How does a binder grip a surface where negative charges crowd around exposed hydrocarbon? This site on a DUF4259 domain-containing protein from Cytophagales mixes glutamates and aspartates with leucines, a phenylalanine and glycines along its helices, beside a polar loop. The binder is a nanobody.

Target sequence: MASSDKYTLETAPAERWLDEWRGLGNIGFVEGTLDELLSSTHPDARLCQEALAAAEIVAAANGKPSDGLEEEFLKKTDRFDEDDVEELLDKASSAIDIIMEDSELRDRWASRPDAEDWVAALRDLQNRLK

Starting nanobody: QVQLVESGGGSVQAGGSLRLSCAASGSISSFSFTGWYRQAPGKQRELVAAIWGNGIIVYADFVKGRFTISRDNAKNTVYLQMNSLKPEDTAVYYCKADRTPGRGGLESGEYWGQGTQVTVSS

Predicted starting complex, target first:
Amino acid sequence: MASSDKYTLETAPAERWLDEWRGLGNIGFVEGTLDELLSSTHPDARLCQEALAAAEIVAAANGKPSDGLEEEFLKKTDRFDEDDVEELLDKASSAIDIIMEDSELRDRWASRPDAEDWVAALRDLQNRLK
Amino acid sequence: QVQLVESGGGSVQAGGSLRLSCAASGSISSFSFTGWYRQAPGKQRELVAAIWGNGIIVYADFVKGRFTISRDNAKNTVYLQMNSLKPEDTAVYYCKADRTPGRGGLESGEYWGQGTQVTVSS
């Protein structure tokens, strides 16, 4: 099985986002990142990669973390209100749709020989938000 | 090109207050994110407070309740009101703003100010 981590968690923007979130651990930073993506027209690759990291946190809060998510981050999701997580599931899934359909990140991947692995990783993440 | 200029730093006694300002050379309504970060000597830069374009505000656990972030779109300025200051708050404070494509037709970017020193003595 292809690991999704290298497409959602192990990019430089995602790692920086996770480092910032490590010092906070609050759901507002996750929601703010997702809302920024949702309000963007043709979001740039940096924001897309930050939003994918945020979506991985939502998936973890939904009880479906990536195997590669560090335990420290998973534990921080225990602070999230269940109702807030449910609201973020739809936002995260919608953000992934935009990333796959109309983004600078999609444009980068469209010509690459491993584009199908990238799409599969994003679809896997989206399934974990259900 | 956007410029961010911080002001309002200085030296105060513990328990004192300071108000930091971050003036933008362009409209702050075009920013998707504005935030205050701080860096003490020998430590990594850390987020203190942030406000998104949609009005979501976050604070680091260590400063919540003592500091308040706000913005004034008419003055293109973001503020950090800092009360009940502690020696541990001593750091250089930086303003950051992000812009995403599709906001006002402007290019995306991450912009930082030069920093303003805050020193809190016991």
């Amino acid at each position: 099985m292809a690991s999704s981590d290298k497409y959602t968690l192990e990019t430089a923007p995602a790692e920086r986002w996770l480092d910032e979130w490590r010092g906070l651990g609050n759901i507002g930073f996750v929601e703010g990142t997702l809302d920024e993506l949702l309000s963007s027209t043709h979001p740039d690759a940096r924001l897309c990669q930050e939003a994918l990291a945020a979506a991985e946190i939502v998936a973890a809060a939904n009880g479906k973390p990536s195997d590669g998510l560090e335990e420290e981050f998973l534990k921080k999701t225990d602070r999230f209100d269940e109702d807030d997580v449910e609201e973020l599931l739809d936002k995260a899934s919608s953000a992934i749709d935009i990333i796959m359909e109309d983004s600078e990140l999609r444009d980068r991947w469209a010509s690459r020989p491993d584009a199908e692995d990238w799409v599969a990783a994003l679809r896997d993440l989206q399934n974990r938000l259900k | 090109q956007v410029q961010l200029v911080e002001s309002g730093g200085g030296s105060v006694q513990a328990g004192g207050s300071l108000r930091l300002s971050c003036a933008a050379s362009g409209s702050i309504s075009s920013f998707s994110f504005t935030g205050w970060y701080r860096q003490a000597p020998g430590k990594q830069r850390e987020l203190v407070a942030a406000i998104w374009g949609n009005g979501i505000i976050v604070y680091a656990d260590f400063v919540k309740g003592r500091f308040t972030i706000s913005r004034d779109n008419a003055k293109n300025t973001v503020y950090l009101q800092m009360n009940s200051l502690k020696p541990e708050d001593t750091a250089v404070y930086y303003c950051k703003a992000d812009r995403t494509p599709g906001r006002g037709g402007l290019e995306s970017g991450e912009y930082w100010g030069q920093g303003t020193q805050v020193t809190v003595s016991s």

All structures and outcomes here come from computational prediction, not measurement. Residues are numbered sequentially along each chain, without an antibody numbering scheme.

## Trial 1: positions 99 and 101

In the binder's CDR3 loop, Arg99 has no steady target contact, while Pro101 rests against target Pro43. True or false: changing arginine 99 to glutamate and proline 101 to leucine boosts predicted affinity?

Result: False; predicted affinity goes down. Neither new residue holds a contact, and binder Thr100 leaves target Glu36. The loop may lose its shape, though neither replacement can be singled out.

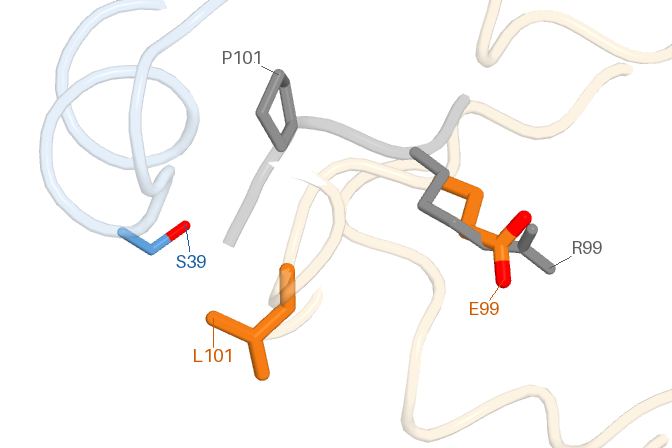
Arginine 99 to glutamate and proline 101 to leucine near target Ser39, with the old binder overlaid on the new pose, old side chains gray, new ones orange and target residues blue. These views use one predicted model apiece and draw its polar contacts as dashes; the description keeps to bonds found in a majority of the models.

## Trial 2: position 98

Binder Asp98 forms a salt bridge with target Arg46 and lies near target Glu36. Does aspartate 98 to lysine make a weaker binder?

Result: No, a stronger one is predicted, and it becomes the running best. Lys98 bridges to target Glu36 and Glu50. Turning repulsion into attraction probably outweighs losing the arginine.

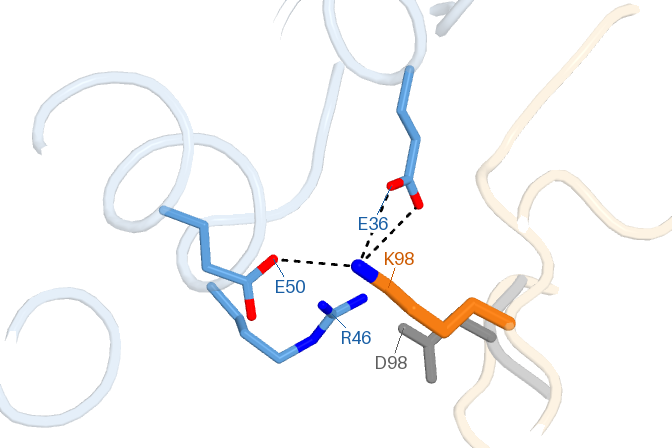
Aspartate 98 to lysine, with target Glu36, Arg46 and Glu50.

## Trial 3: position 52

Trp52, in the binder's CDR2, lies against target Phe29, Gly32 and Glu36. Does tryptophan 52 to glutamate improve or worsen binding?

Result: It greatly worsens predicted binding. The nanobody docks differently, with Glu52 touching target Thr11 and hydrogen bonding to the backbone of Ala12. The original patch probably suits a ring better than another negative charge.

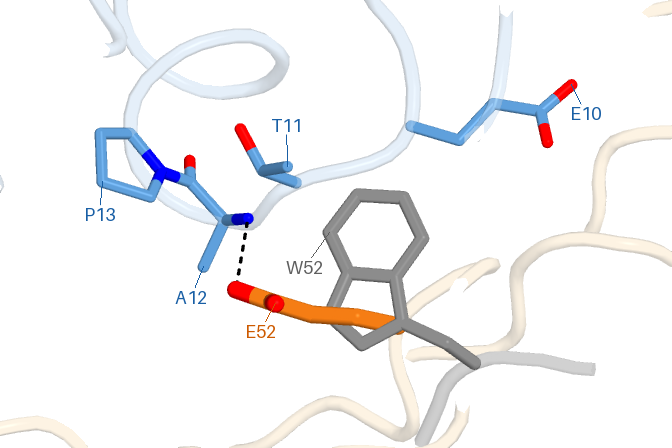
Tryptophan 52 to glutamate near target Thr11 and Ala12, with the old binder overlaid on the new pose.

## Trial 4: position 59

Binder Tyr59 only grazes target Leu24 and Asn26. Is binding diminished in the tyrosine 59 to isoleucine variant?

Result: No, predicted binding is about the same, and the running best stands. Ile59 has no steady contact, while binder Val58 gains one with target Leu24. The tyrosine ring appears dispensable.

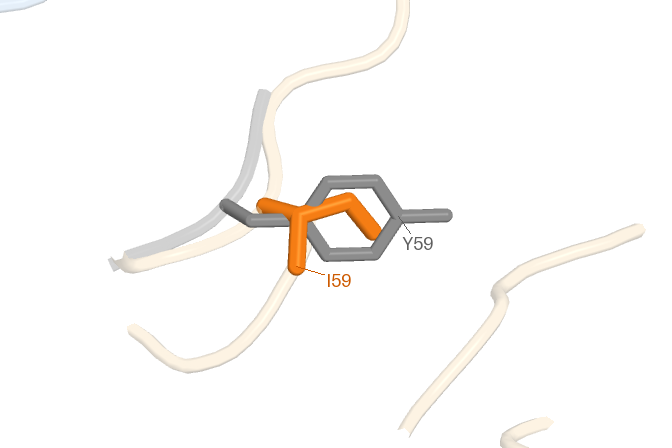
Tyrosine 59 to isoleucine, with no target residue close enough to draw.

## Trial 5: positions 32 and 56

Binder Ser32, in CDR1, touches and hydrogen bonds to target Glu36; binder Ile56 sits against target Gly28 and Glu31. Serine 32 to threonine with isoleucine 56 to valine: good or bad for binding?

Result: Bad; predicted binding drops. Thr32 keeps serine's contacts and binder Pro101 gains target Asp44, but Val56 only skims the helix. Its shorter reach is a plausible cause, though not isolated here.

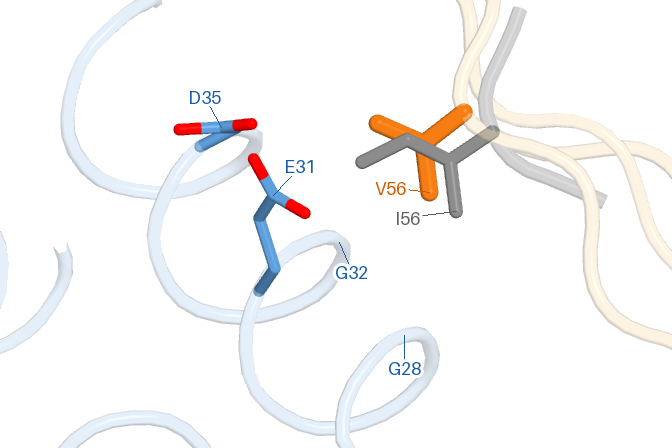
Isoleucine 56 to valine, with target Gly28, Glu31, Gly32 and Asp35.

## Trial 6: positions 56 and 102

Binder Ile56 meets target Gly28 and Glu31, and binder Gly102 brushes target Thr41. True or false: isoleucine 56 to phenylalanine with glycine 102 to threonine raises affinity?

Result: False; computed affinity falls. Phe56 also reaches target Gly32, Thr102 remains peripheral, and binder Tyr59's backbone bonds to target Asn26. However, binder Asn54 loses target Asp35, and binder Val58 loses target Asn26 and Phe29. The bulky ring may displace its neighbours, although Thr102 could contribute.

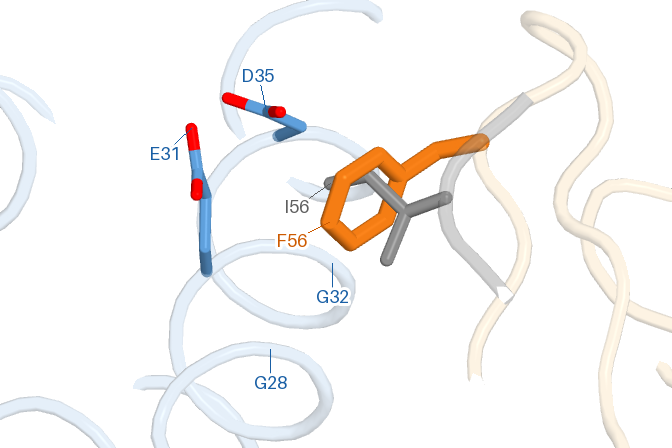
Isoleucine 56 to phenylalanine, with target Gly28, Glu31, Gly32 and Asp35.

## Trial 7: position 110

Binder Glu110 makes only glancing contact with target Arg46. Does glutamate 110 to glutamine weaken binding?

Result: No, modelled binding is essentially unchanged, and Glu110 stays. Glutamine touches Arg46 just as lightly, suggesting that this charge matters little.

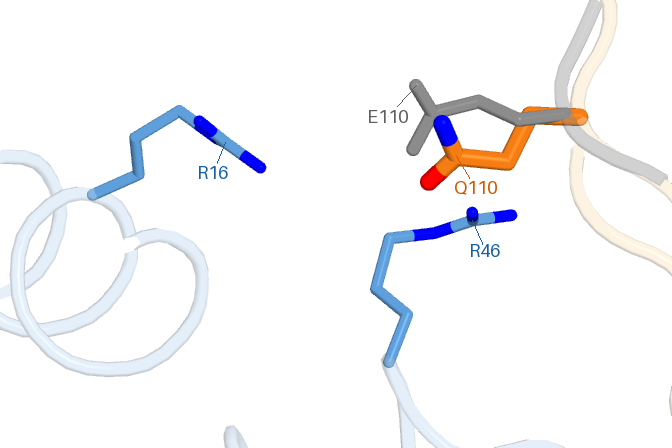
Glutamate 110 to glutamine, with target Arg16 and Arg46.

## Trial 8: position 59

Binder Tyr59 sits at the fringe of target Leu24 and Asn26. Does tyrosine 59 to proline improve or worsen binding?

Result: It worsens predicted binding sharply. The contacts do not explain this: Pro59 keeps the same light touches, and binder Val58 gains target Leu24. Since isoleucine is tolerated, proline's constrained backbone and missing amide hydrogen may disturb the binder's strand.

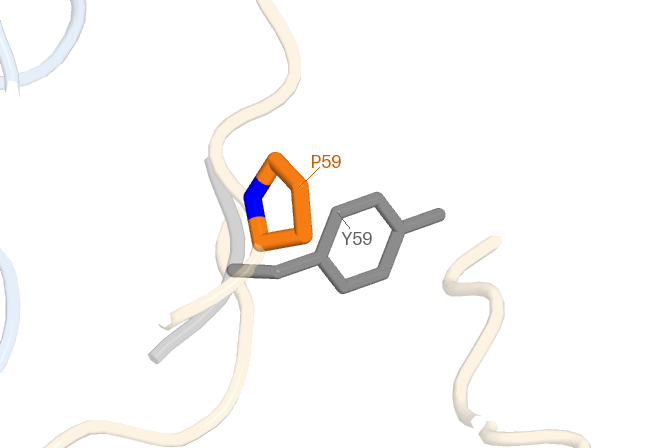
Tyrosine 59 to proline, with no target residue near enough to show.

## Trial 9: positions 100 and 101

In the running best, Thr100 hydrogen bonds to target Ser40 and touches Leu47, while binder Pro101 bonds backbone to backbone with target Thr41. Is binding diminished by threonine 100 to valine with proline 101 to serine?

Result: No; predicted binding is enhanced, and both join Lys98 in the running best. Val100 nestles among target Glu36, Ser40 and Leu47. Ser101 keeps the backbone link and adds hydrogen bonds to target Ser40 and the backbones of Thr41 and His42. Packing, hydrogen bonding or both may account for the gain.

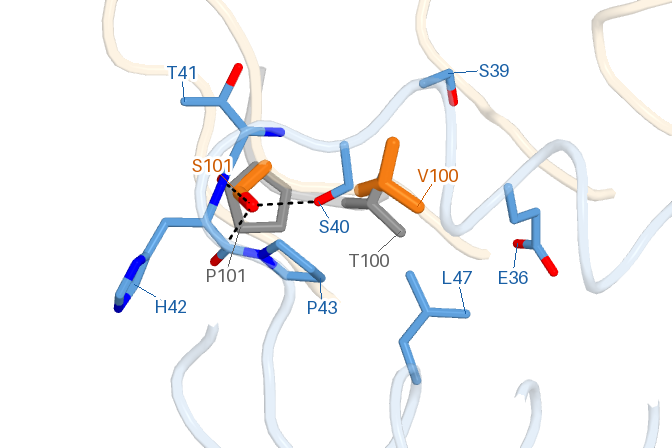
Threonine 100 to valine and proline 101 to serine, with target Glu36, Ser40, Thr41, His42 and Leu47.

## Trial 10: position 101

Binder Ser101 hydrogen bonds along target Ser40, Thr41 and His42. Serine 101 to tyrosine: good or bad for binding?

Result: Bad; expected binding drops. Tyr101 retains only the backbone link to Thr41. Its hydroxyl probably sits too far out to replace serine's.

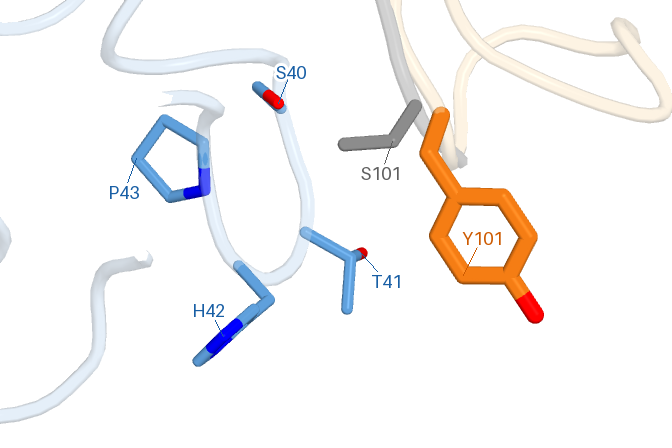
Serine 101 to tyrosine, with target Ser40, Thr41, His42 and Pro43.

## Trial 11: position 33

Binder Phe33 lightly touches target Phe29 and Glu36. True or false: phenylalanine 33 to tyrosine boosts affinity?

Result: False; predicted affinity stays about level, and Phe33 remains. Tyr33 adds only a faint contact with target Glu20, apparently too little to matter.

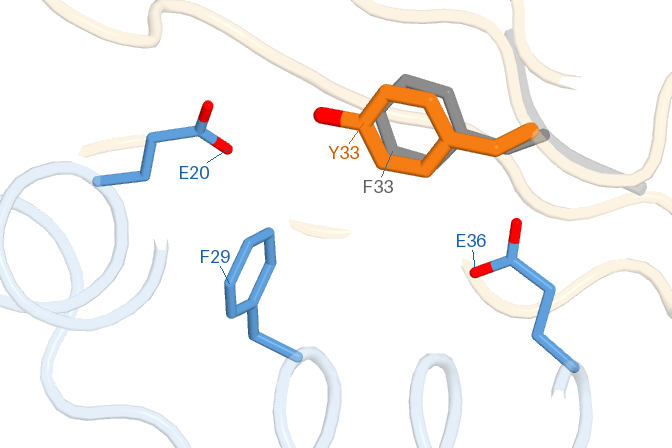
Phenylalanine 33 to tyrosine, with target Glu20, Phe29 and Glu36.

## Trial 12: position 56

Binder Ile56 covers target Gly28 and Glu31. Does isoleucine 56 to glutamate make a weaker binder?

Result: Yes, a far weaker one is predicted. The pose is too uncertain to assign contacts. Lost hydrophobic packing and repulsion from target Glu31 and Asp35 are likely reasons.

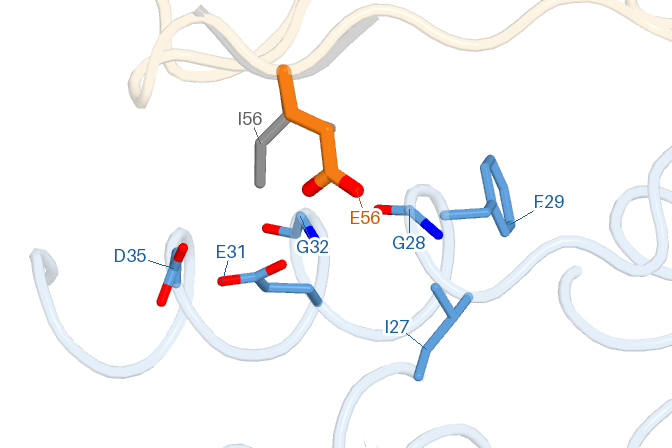
Isoleucine 56 to glutamate, overlaid on the earlier pose beside target Gly28, Glu31 and Asp35.

## Trial 13: positions 100 and 110

Binder Val100 contacts target Glu36, Ser40 and Leu47; binder Glu110 now forms a salt bridge with target Arg46, near Glu50. Does valine 100 to isoleucine with glutamate 110 to phenylalanine improve or worsen binding?

Result: It greatly worsens computed binding. Ile100 has no steady contact, Phe110 leans on Arg46, and binder Ser101 trades several loop hydrogen bonds for bonds to target Asp44. Isoleucine may be too large here, but the effects cannot be separated.

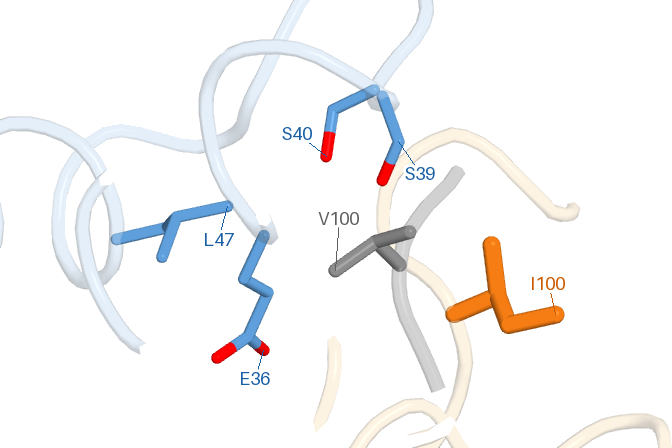
Valine 100 to isoleucine, with target Glu36, Ser39, Ser40 and Leu47.

## Trial 14: position 110

Binder Glu110 pairs with target Arg46 and lies close to target Glu50. Is binding diminished by glutamate 110 to glutamine in this setting?

Result: No, predicted binding holds about steady, and the running best stands. Gln110 rests against Arg46. Relief from Glu50's repulsion may offset the lost salt bridge.

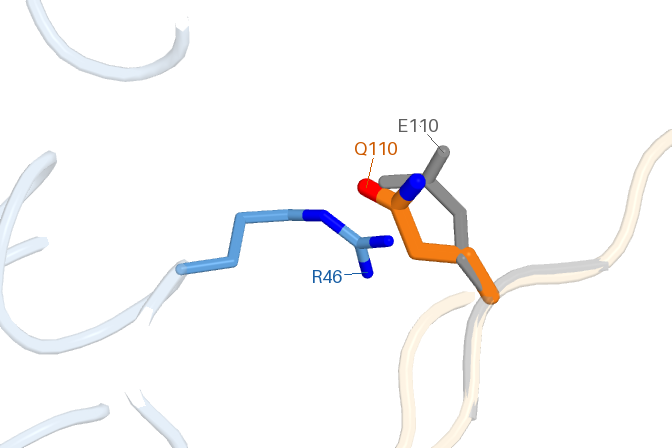
Glutamate 110 to glutamine, with target Arg46.

## Trial 15: position 52

Binder Trp52 covers target Phe29, Gly32 and Glu36, hydrogen bonding to Glu36 and the Gly32 backbone. Tryptophan 52 to phenylalanine: good or bad for binding?

Result: Good; predicted affinity rises, and Phe52 enters the running best. It covers the same residues without those hydrogen bonds. Together with the glutamate result, this suggests that nonpolar packing matters most and the smaller ring fits better.

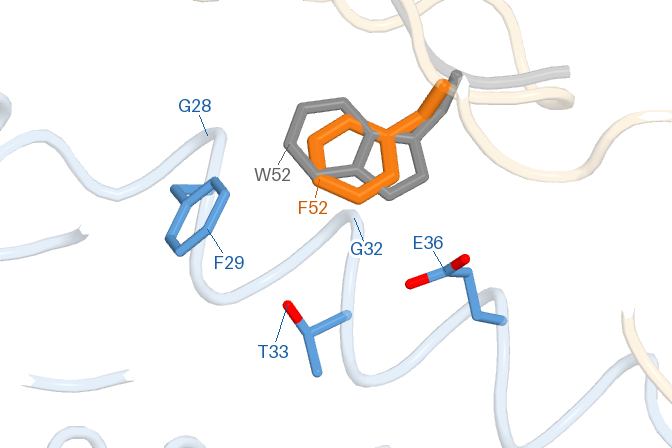
Tryptophan 52 to phenylalanine, with target Phe29, Gly32 and Glu36.

## What this target wants

The overall best carries Phe52, Lys98, Val100 and Ser101, and is predicted to bind far better than the start, with a confidently modelled interface.

Final sequence: QVQLVESGGGSVQAGGSLRLSCAASGSISSFSFTGWYRQAPGKQRELVAAIFGNGIIVYADFVKGRFTISRDNAKNTVYLQMNSLKPEDTAVYYCKAKRVSGRGGLESGEYWGQGTQVTVSS

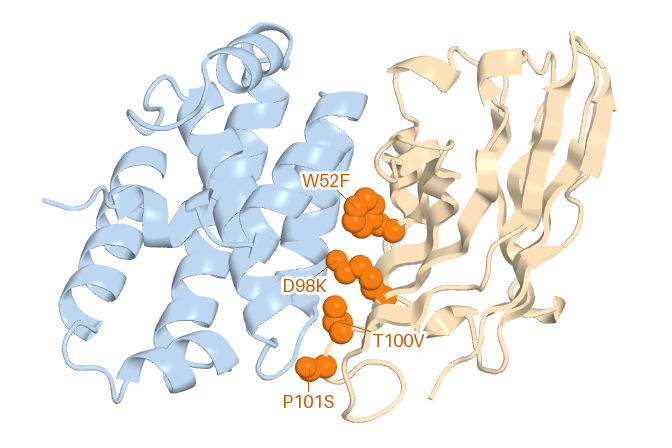
The final complex, with the target pale blue, the binder pale orange and side chains that differ from the start as orange spheres.

The predictions favor a positive charge at binder position 98, between target Glu36 and Glu50, and nonpolar cover for the helix around target Gly28 and Gly32: a compact aromatic at 52 and isoleucine at 56. Beside the target's polar loop, they favor the binder's small Val100 and Ser101 as a pair, although Ser101 keeps only its backbone bond to target Thr41 in the final model.

Other modelled contacts are not tested individually. Binder Tyr37 and Lys96 engage target Glu20, binder Leu47 and Val58 meet target Phe29, and binder Ser32, Asn54 and Ser108 hydrogen bond to target Glu36, Asp35 and Asp44, respectively.

In the binder, the predictions tolerate tyrosine at 33, isoleucine at 59 and glutamine at 110. They disfavor glutamate at 52 or 56, proline at 59 and a bulky residue at 101. Less certainly, since the evidence comes from paired replacements, they also disfavor resizing 56 or enlarging 100.